# Side-chain mutations in a nanobody designed against a Collimonas bacteriocin immunity protein

The starting design was a 121-residue nanobody (VHH) that lay with its third hypervariable loop, CDR3, along the C-terminal strand and neighbouring helices of a bacteriocin immunity protein from Collimonas. All structures and effects on binding described here were computed, not measured.

Target sequence: MSTQLEKISIDAYFKKIETLSALSLYGQNVKIATHHIVKDVCEFAKNNANNPNTYLLALKEQLTAMANRTHPSMPGYKSTMEYAASLIVIHKL

Starting nanobody: QVQLVESGGGLVQAGDSLRLSCAASGLTSRIKAMGWFRQAPGREREFVASIDNGGYTRYGTDSVKGRFAISRDNAKNTMYLQMNSLKPEDTAVYYCAAAVKISGGYLYVYWGQGTQVTVSS

Modelled complex:
């Protein structure tokens, strides 16, 4: 997959998680849906990315950065981003 | 699809032991490693221990390595974590995870819902 297509797909997955974070801001429990999206992006990266490690770490960094920019008065939004980031785990050989 | 179910958590006193189990079902041929992670409130998810299909084990910290032991029964697709000399600092939700192989590593794709371990002083 091209570098440009990888960036587009990273942005698409980020936006899906951001939508769930917005729903959580209004009190909805989104943990199951968030887990499903992160599982899907992990499988997508494994099958399609040139380097799945770099791909998934870029997404994780975007999620972490957004969570860090989220005001503490919006804890559901912040915690959804943090939860999604916490599910992206790679152990290097 | 792979499903992971944890069991064996509970409330214990400092110094006690617990054994956690994680049963894997579904398309388990994709799994190349399994591991335990834990998360205490307000903290990041922490690696505890892992075991690959060849039986190679890794531990997250030296204090865990001396007290916890990971093992696997390959015939049952079940992983275990024996936790000895438990301390209040071990209080967390413990998550089972299963990894697939990617270039340069193991990617943990499948996660259980977690089992609570609470260690009172």
């Amino acid at each position: 997959m091209s570098t440009q297509l990888e960036k587009i797909s990273i942005d698409a997955y980020f936006k899906k998680i951001e939508t769930l974070s917005a729903l959580s801001l209004y009190g909805q429990n989104v943990k199951i849906a968030t887990h499903h999206i992160v599982k899907d992006v992990c499988e997508f990266a494994k099958n399609n990315a040139n380097n799945p490690n770099t791909y998934l770490l870029a997404l994780k960094e975007q999620l972490t950065a957004m969570a860090n920019r989220t005001h503490p008065s919006m804890p559901g939004y912040k915690s959804t981003m943090e939860y999604a980031a916490s599910l992206i785990v790679i152990h290097k050989l | 699809q792979v499903q992971l179910v944890e069991s064996g958590g509970g409330l214990v006193q400092a110094g006690d032991s617990l054994r956690l189990s994680c049963a894997a079902s579904g398309l388990t041929s994709r799994i190349k490693a399994m591991g335990w992670f834990r998360q205490a409130p307000g903290r990041e998810r922490e690696f505890v221990a892992s075991i690959d299909n060849g039986g190679y084990t890794r531990y997250g910290t030296d204090s865990v390595k001396g007290r916890f032991a990971i093992s696997r029964d390959n015939a049952k697709n079940t992983m275990y974590l024996q936790m000895n000399s438990l301390k209040p600092e071990d209080t967390a939700v413990y998550y089972c995870a299963a990894a697939v192989k990617i270039s340069g590593g193991y990617l943990y794709v499948y996660w259980g819902q977690g089992t609570q371990v609470t260690v009172s002083s």

Numbering runs sequentially along each chain and follows no antibody scheme. Binder Gly104, Tyr106 and Tyr108 formed backbone hydrogen bonds with target Leu93, His91 and Val89, respectively. Other CDR3 side chains covered the target helix bearing Lys39, Cys42, Glu43 and Lys46, while framework Phe37, Phe47 and Trp111 met a patch formed by target Leu87, Val89 and His91.

## Round 1: glutamate in place of Gly104

Binder Gly104, which held target Leu93 through its backbone, became glutamate. The variant ranked about level with the starting design and was not kept. Glu104 retained the backbone bond, hydrogen-bonded to target Asn51 and touched Asn53, but binder Ile102 lost contact with target Lys46, possibly offsetting the gain.

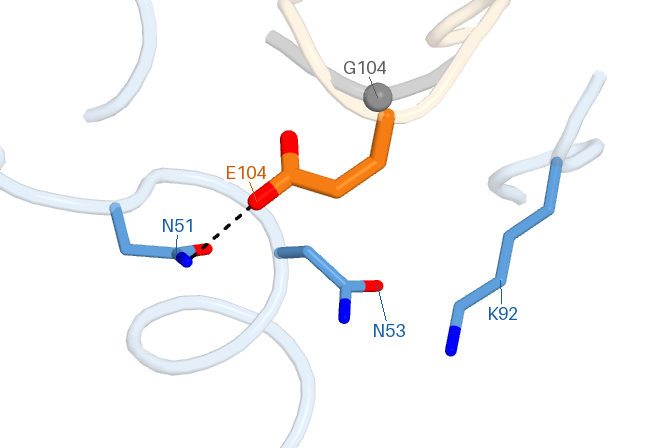
Glutamate (orange) in place of Gly104 (gray), with target Asn51, Asn53 and Lys92 in blue. Dashes in these pictures mark polar contacts in a single prediction; a bond that most other predictions lack is treated as absent in the text.

## Round 2: isoleucine in place of Tyr108

Isoleucine replaced binder Tyr108, which rested on target Val89 and His91 and hydrogen-bonded to both. This design ranked far lower, and no reliable complex was predicted. A short, branched side chain probably could not cover the strand as the ring had.

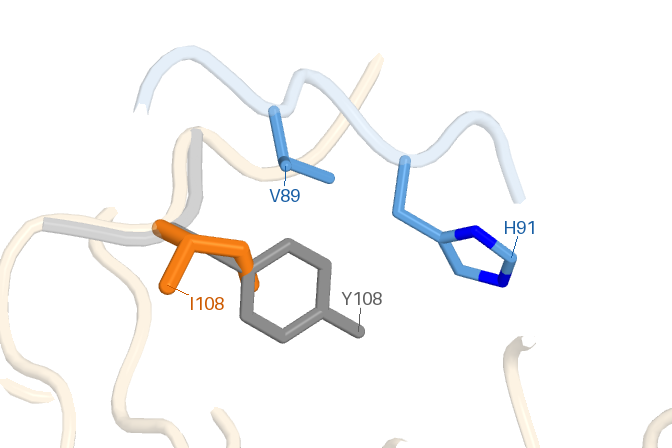
Isoleucine in place of Tyr108, beside target Val89 and His91.

## Round 3: serine in place of Tyr106

Binder Tyr106, which paired with the backbone of target His91 and leaned on Leu93, was mutated to serine. The variant fell far below the running best, and its placement was uncertain. Serine can form the same backbone bond, so the missing ring was the likelier cause.

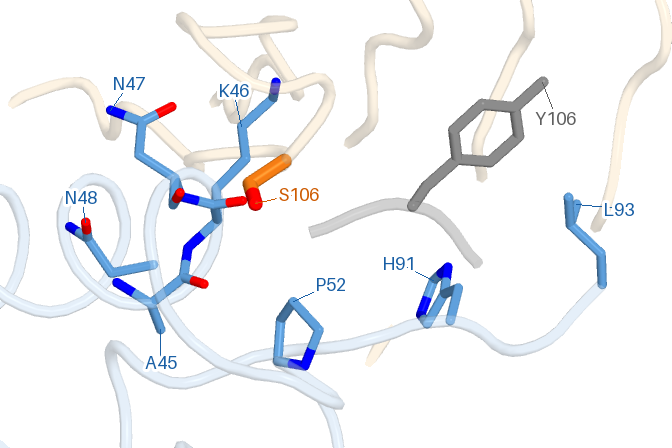
Serine in place of Tyr106, superimposed on the earlier design's pose, with target residues including Lys46, His91 and Leu93.

## Round 4: valine in place of Tyr110

Binder Tyr110 lay against target Lys39 and hydrogen-bonded to Glu43. With valine there, the design ranked much lower and had no dependable binding geometry. Valine lacks both the reach and the hydroxyl that these contacts presumably required.

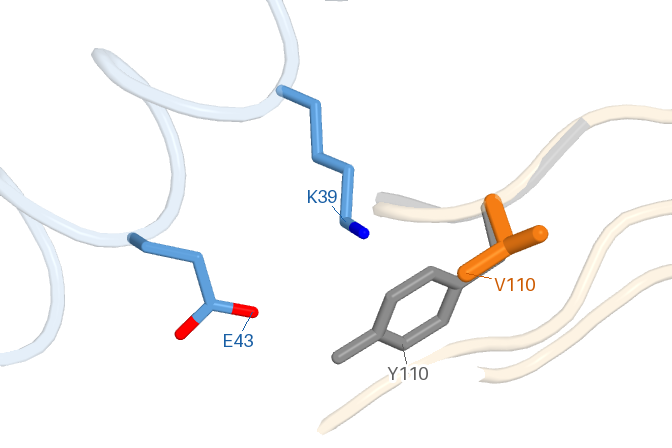
Valine in place of Tyr110, near target Lys39 and Glu43.

## Round 5: alanine in place of Val109

Binder Val109, seated against target Cys42 and Glu43, was trimmed to alanine. A far lower ranking followed, with no trustworthy arrangement of the chains. Removing two methyl groups may have left a gap against the helix.

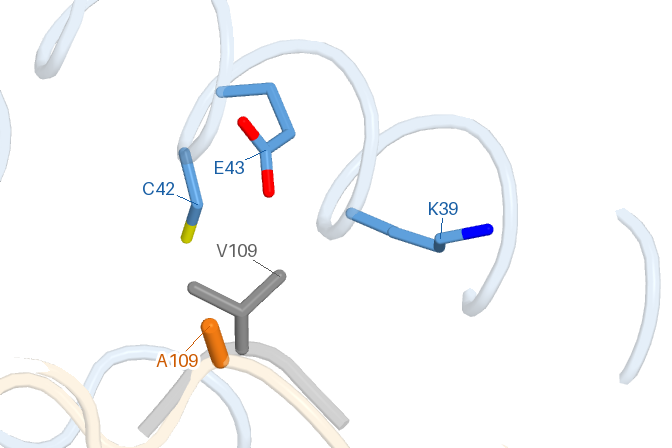
Alanine in place of Val109, with target Lys39, Cys42 and Glu43.

## Round 6: glutamine in place of Tyr106

Glutamine was tried in place of binder Tyr106, the partner of target His91 and Leu93. It ranked lower than the running best. Gln106 preserved both contacts, but binder Lys101 lost touch with Leu93, and binder Arg30 came near the similarly charged target Lys46. Glutamine seemed only a partial substitute for the aromatic surface.

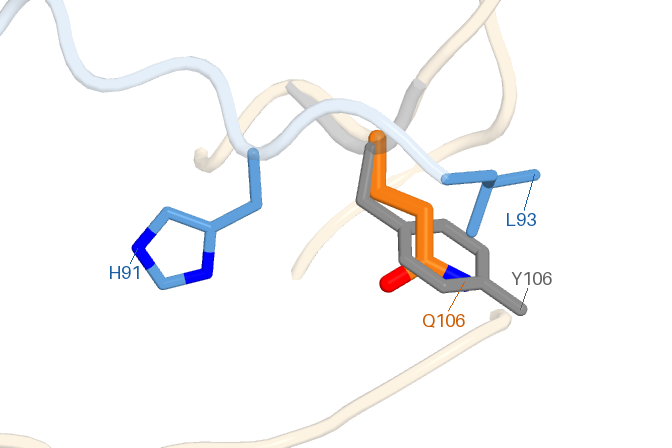
Glutamine in place of Tyr106, beside target His91 and Leu93.

## Round 7: lysine in place of Tyr106

The same binder tyrosine, alongside target His91 and Leu93, next became lysine. The design ranked far lower and could not be placed with confidence. Together with serine and glutamine, this suggested that length alone was insufficient and that a broad, largely nonpolar ring suited the position.

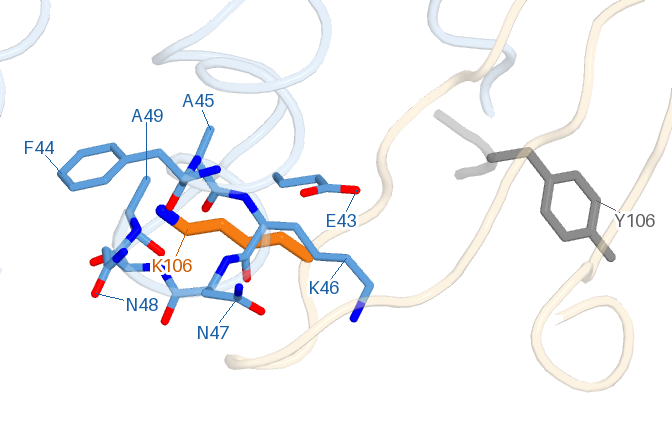
Lysine in place of Tyr106, overlaid on the earlier design's pose, with target Glu43 through Ala49.

## Round 8: isoleucine in place of Val100

Binder Val100, in contact with target Lys46, was lengthened to isoleucine. The ranking dropped steeply, and the prediction gave no clear binding mode. There may have been no room for the extra carbon, although no contacts were available to confirm this.

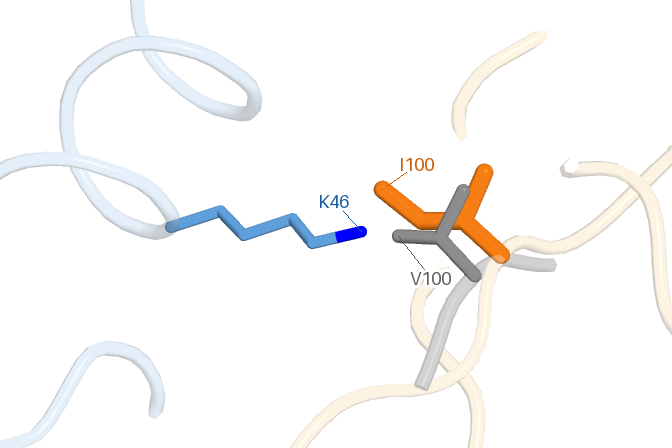
Isoleucine in place of Val100, next to target Lys46.

## Round 9: lysine in place of Tyr110

Lysine replaced binder Tyr110, which spanned target Lys39 and Glu43. The variant ranked far below the running best, without a credible complex. Although lysine could in principle pair with Glu43, it would also bring positive charge near Lys39, and, as with valine, losing the phenolic ring probably mattered.

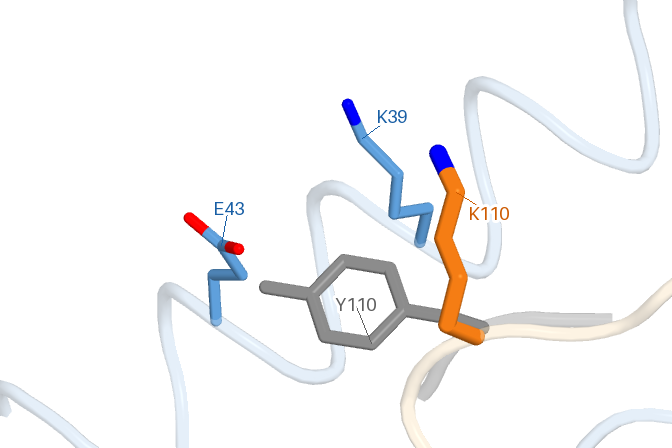
Lysine in place of Tyr110, with target Lys39 and Glu43.

## Round 10: tyrosine in place of Val109

Binder Val109, which touched target Cys42 and Glu43, was enlarged to tyrosine. The result ranked much lower. Tyr109 kept those contacts, reached target Lys39 and hydrogen-bonded to Glu43, but binder Tyr110 lost its own bond to that glutamate. Binder Phe37 also left target His91, and binder Arg30 approached target Lys46. The ring apparently made its contacts at the expense of the wider interface.

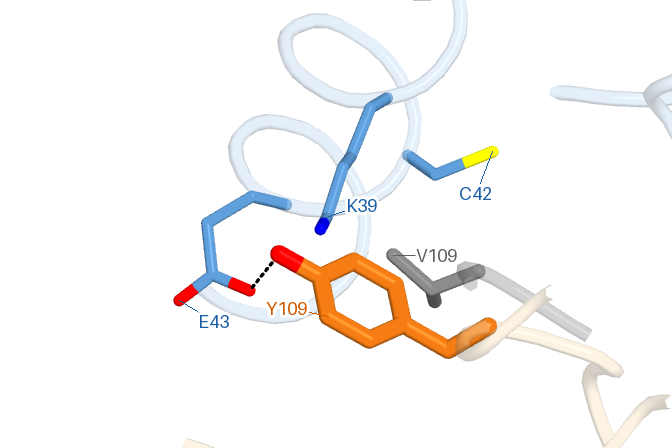
Tyrosine in place of Val109, with target Lys39, Cys42 and Glu43.

## Round 11: isoleucine in place of Leu107

Binder Leu107, nestled among target Cys42, Leu56 and Ile90, was exchanged for its isomer isoleucine. This mutation ranked far lower, leaving the nanobody's position unresolved. Because size and hydrophobicity hardly changed, the pocket probably discriminated by where the side chain branched.

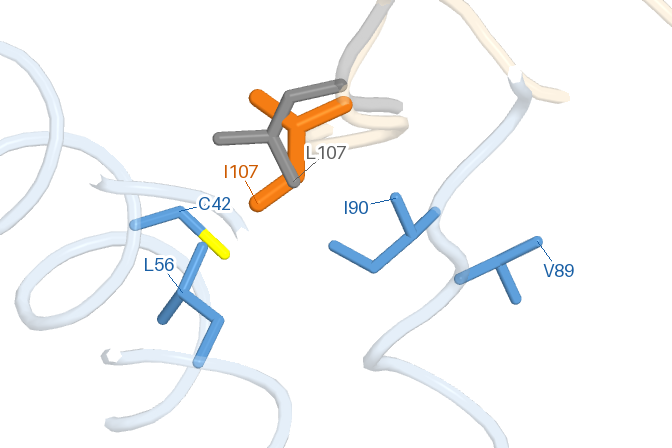
Isoleucine in place of Leu107, among target Cys42, Leu56, Val89 and Ile90.

## Round 12: serine in place of Arg30

In the binder's CDR1, serine replaced Arg30, which only grazed target Glu43. The design ranked higher and became the running best, so Ser30 was carried forward. Serine made no persistent contact with the target. The gain may have come from removing a positive charge that could stray near target Lys46, as it had in rounds 6 and 10.

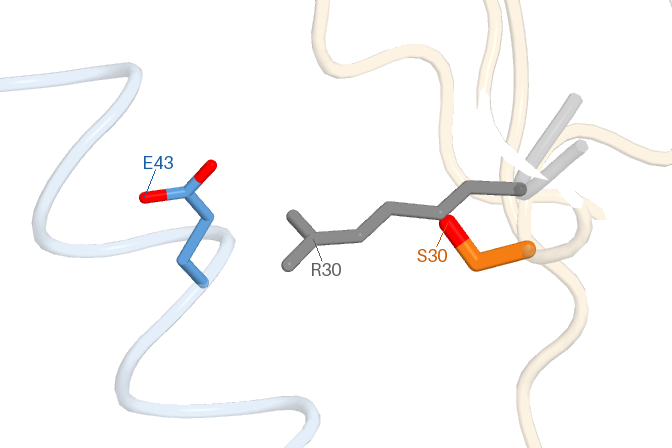
Serine in place of Arg30, shown with target Glu43.

## Round 13: serine in place of Arg58

Binder Arg58 in CDR2, which brushed target Lys92 and Leu93, was changed to serine. The ranking was essentially unchanged, and arginine stayed. Ser58 made only marginal contact with target His91, consistent with a peripheral position where neither side chain contributed much.

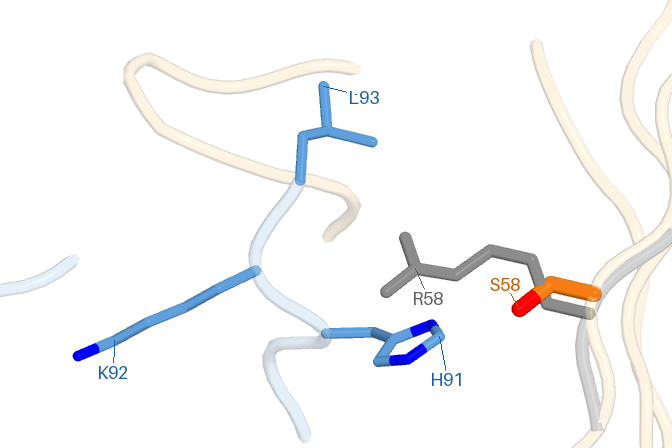
Serine in place of Arg58, near target His91, Lys92 and Leu93.

## Round 14: threonine in place of Ile102

Threonine replaced binder Ile102, which sat against target Lys46, Pro52 and Ile90. The variant ranked below the running best. Thr102 traded those contacts for a hydrogen bond to target Asn53, and binder Leu107 also lost Ile90. The polar bond apparently did not repay the loosening of this hydrophobic cluster.

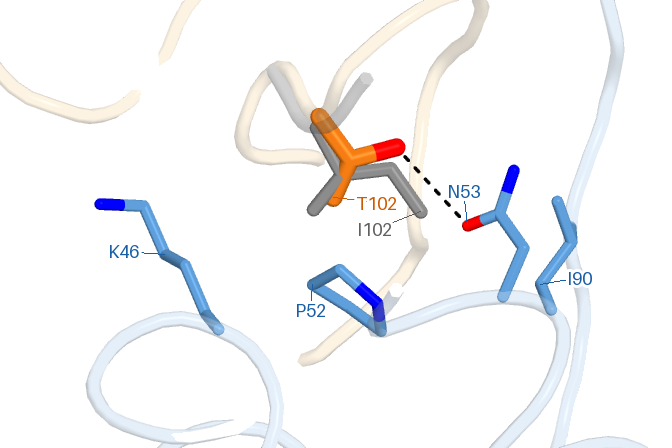
Threonine in place of Ile102, with target Lys46, Pro52, Asn53 and Ile90.

## Round 15: valine in place of Leu107

Binder Leu107 was shortened to valine within the pocket formed by target Cys42, Leu56 and Ile90. The design ranked much lower, and no convincing complex emerged. Valine branches next to the backbone, as isoleucine does, which strengthened the inference that the pocket needed leucine's more distant fork.

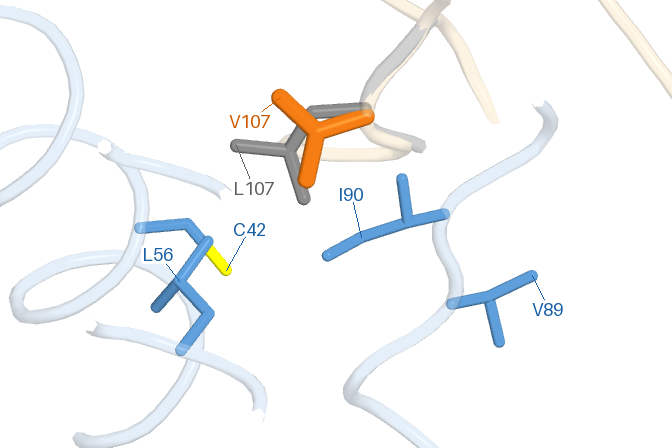
Valine in place of Leu107, among target Cys42, Leu56, Val89 and Ile90.

## Round 16: arginine in place of Gly105

Binder Gly105, in glancing contact with target His91, Lys92 and Leu93, became arginine. This put the design far lower in the ranking. Arg105 lay against target Ile90, which binder Ile102 and Leu107 both lost, and the backbone bond between binder Gly104 and target Leu93 disappeared. Adding a side chain probably reshaped the loop's turn.

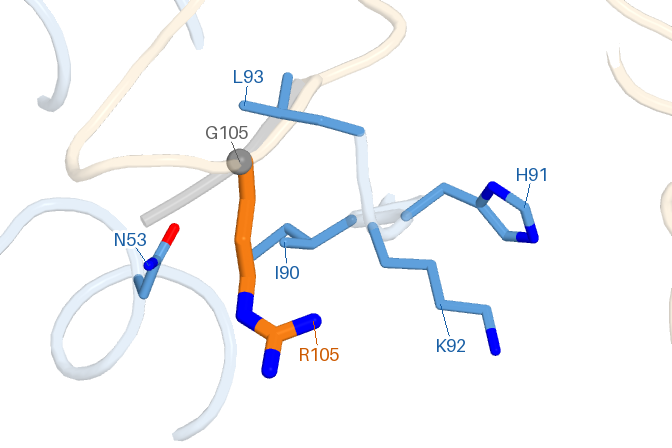
Arginine in place of Gly105, with target Asn53 and Ile90 through Leu93.

## Round 17: glutamate in place of Gly104

Glutamate again replaced binder Gly104, the backbone partner of target Leu93, now with Ser30 present. The variant ranked higher and became the running best. As in round 1, Glu104 kept the backbone bond, hydrogen-bonded to target Asn51 and touched Asn53, but this time no contact was lost elsewhere. That may explain the different result, and it suggested that the mutation's value depended on the design receiving it.

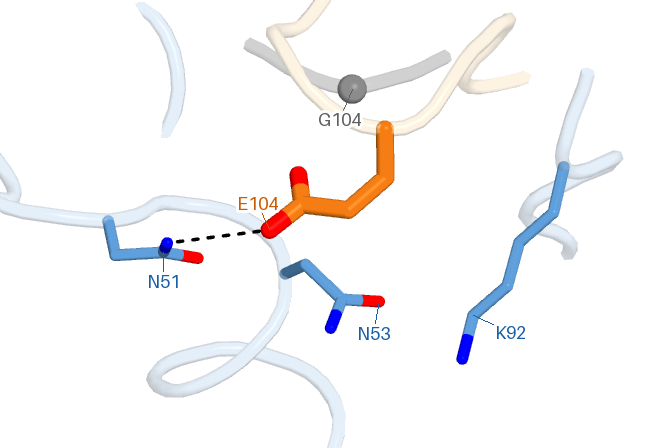
Glutamate in place of Gly104, beside target Asn51, Asn53 and Lys92.

## Round 18: valine in place of Gly105

Valine replaced binder Gly105, which skimmed target His91, Lys92 and Leu93. The design ranked far below the running best, with no reliable placement. Since two very different side chains had both fared poorly, the turn probably depended on glycine's small size or backbone freedom.

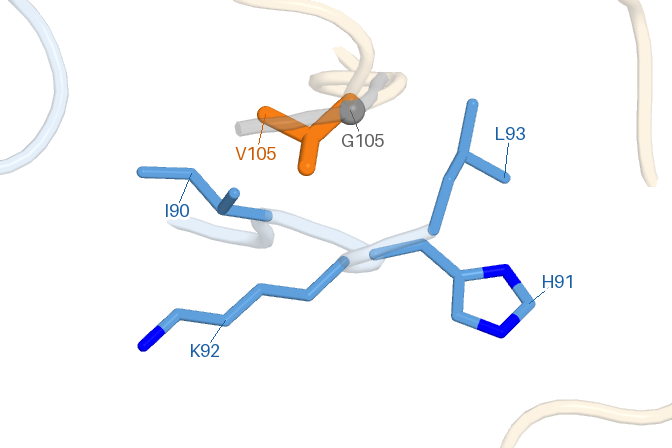
Valine in place of Gly105, superimposed on the earlier design's pose, with target Ile90 through Leu93.

## The design with Ser30 and Glu104

The best design overall carried serine in place of Arg30 and glutamate in place of Gly104. It ranked far higher than the starting design, and its interface was predicted with confidence.

Final nanobody: QVQLVESGGGLVQAGDSLRLSCAASGLTSSIKAMGWFRQAPGREREFVASIDNGGYTRYGTDSVKGRFAISRDNAKNTMYLQMNSLKPEDTAVYYCAAAVKISEGYLYVYWGQGTQVTVSS

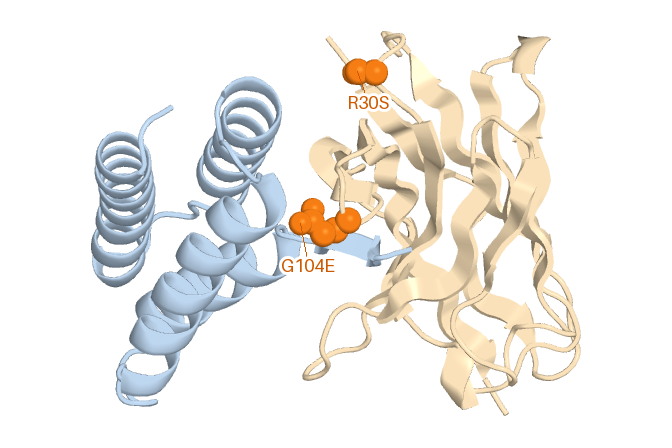
The whole final complex, with the target pale blue, the binder pale orange and the side chains of Ser30 and Glu104 as orange spheres.

The predictions favored a CDR3 that paired its backbone with target Val89, His91 and Leu93, with tyrosines at binder positions 106 and 108 and glycine at 105. Framework aromatics flanked this strand but were never varied. Between strand and helices, the preferred binder residues were leucine at 107, against target Cys42, Leu56 and Ile90, and hydrophobic isoleucine at 102. Along the helix, they were compact valines at 100 and 109 and a tyrosine at 110 that reached target Lys39 and Glu43.

The predicted gains came at the edges, from a small neutral residue at binder position 30 and, in its presence, a glutamate at 104 reaching target Asn51. The predictions argued against removing the tyrosine rings, altering the size or branching of the aliphatic residues, trading hydrophobic contact for a hydrogen bond, or placing a bulky side chain at position 105.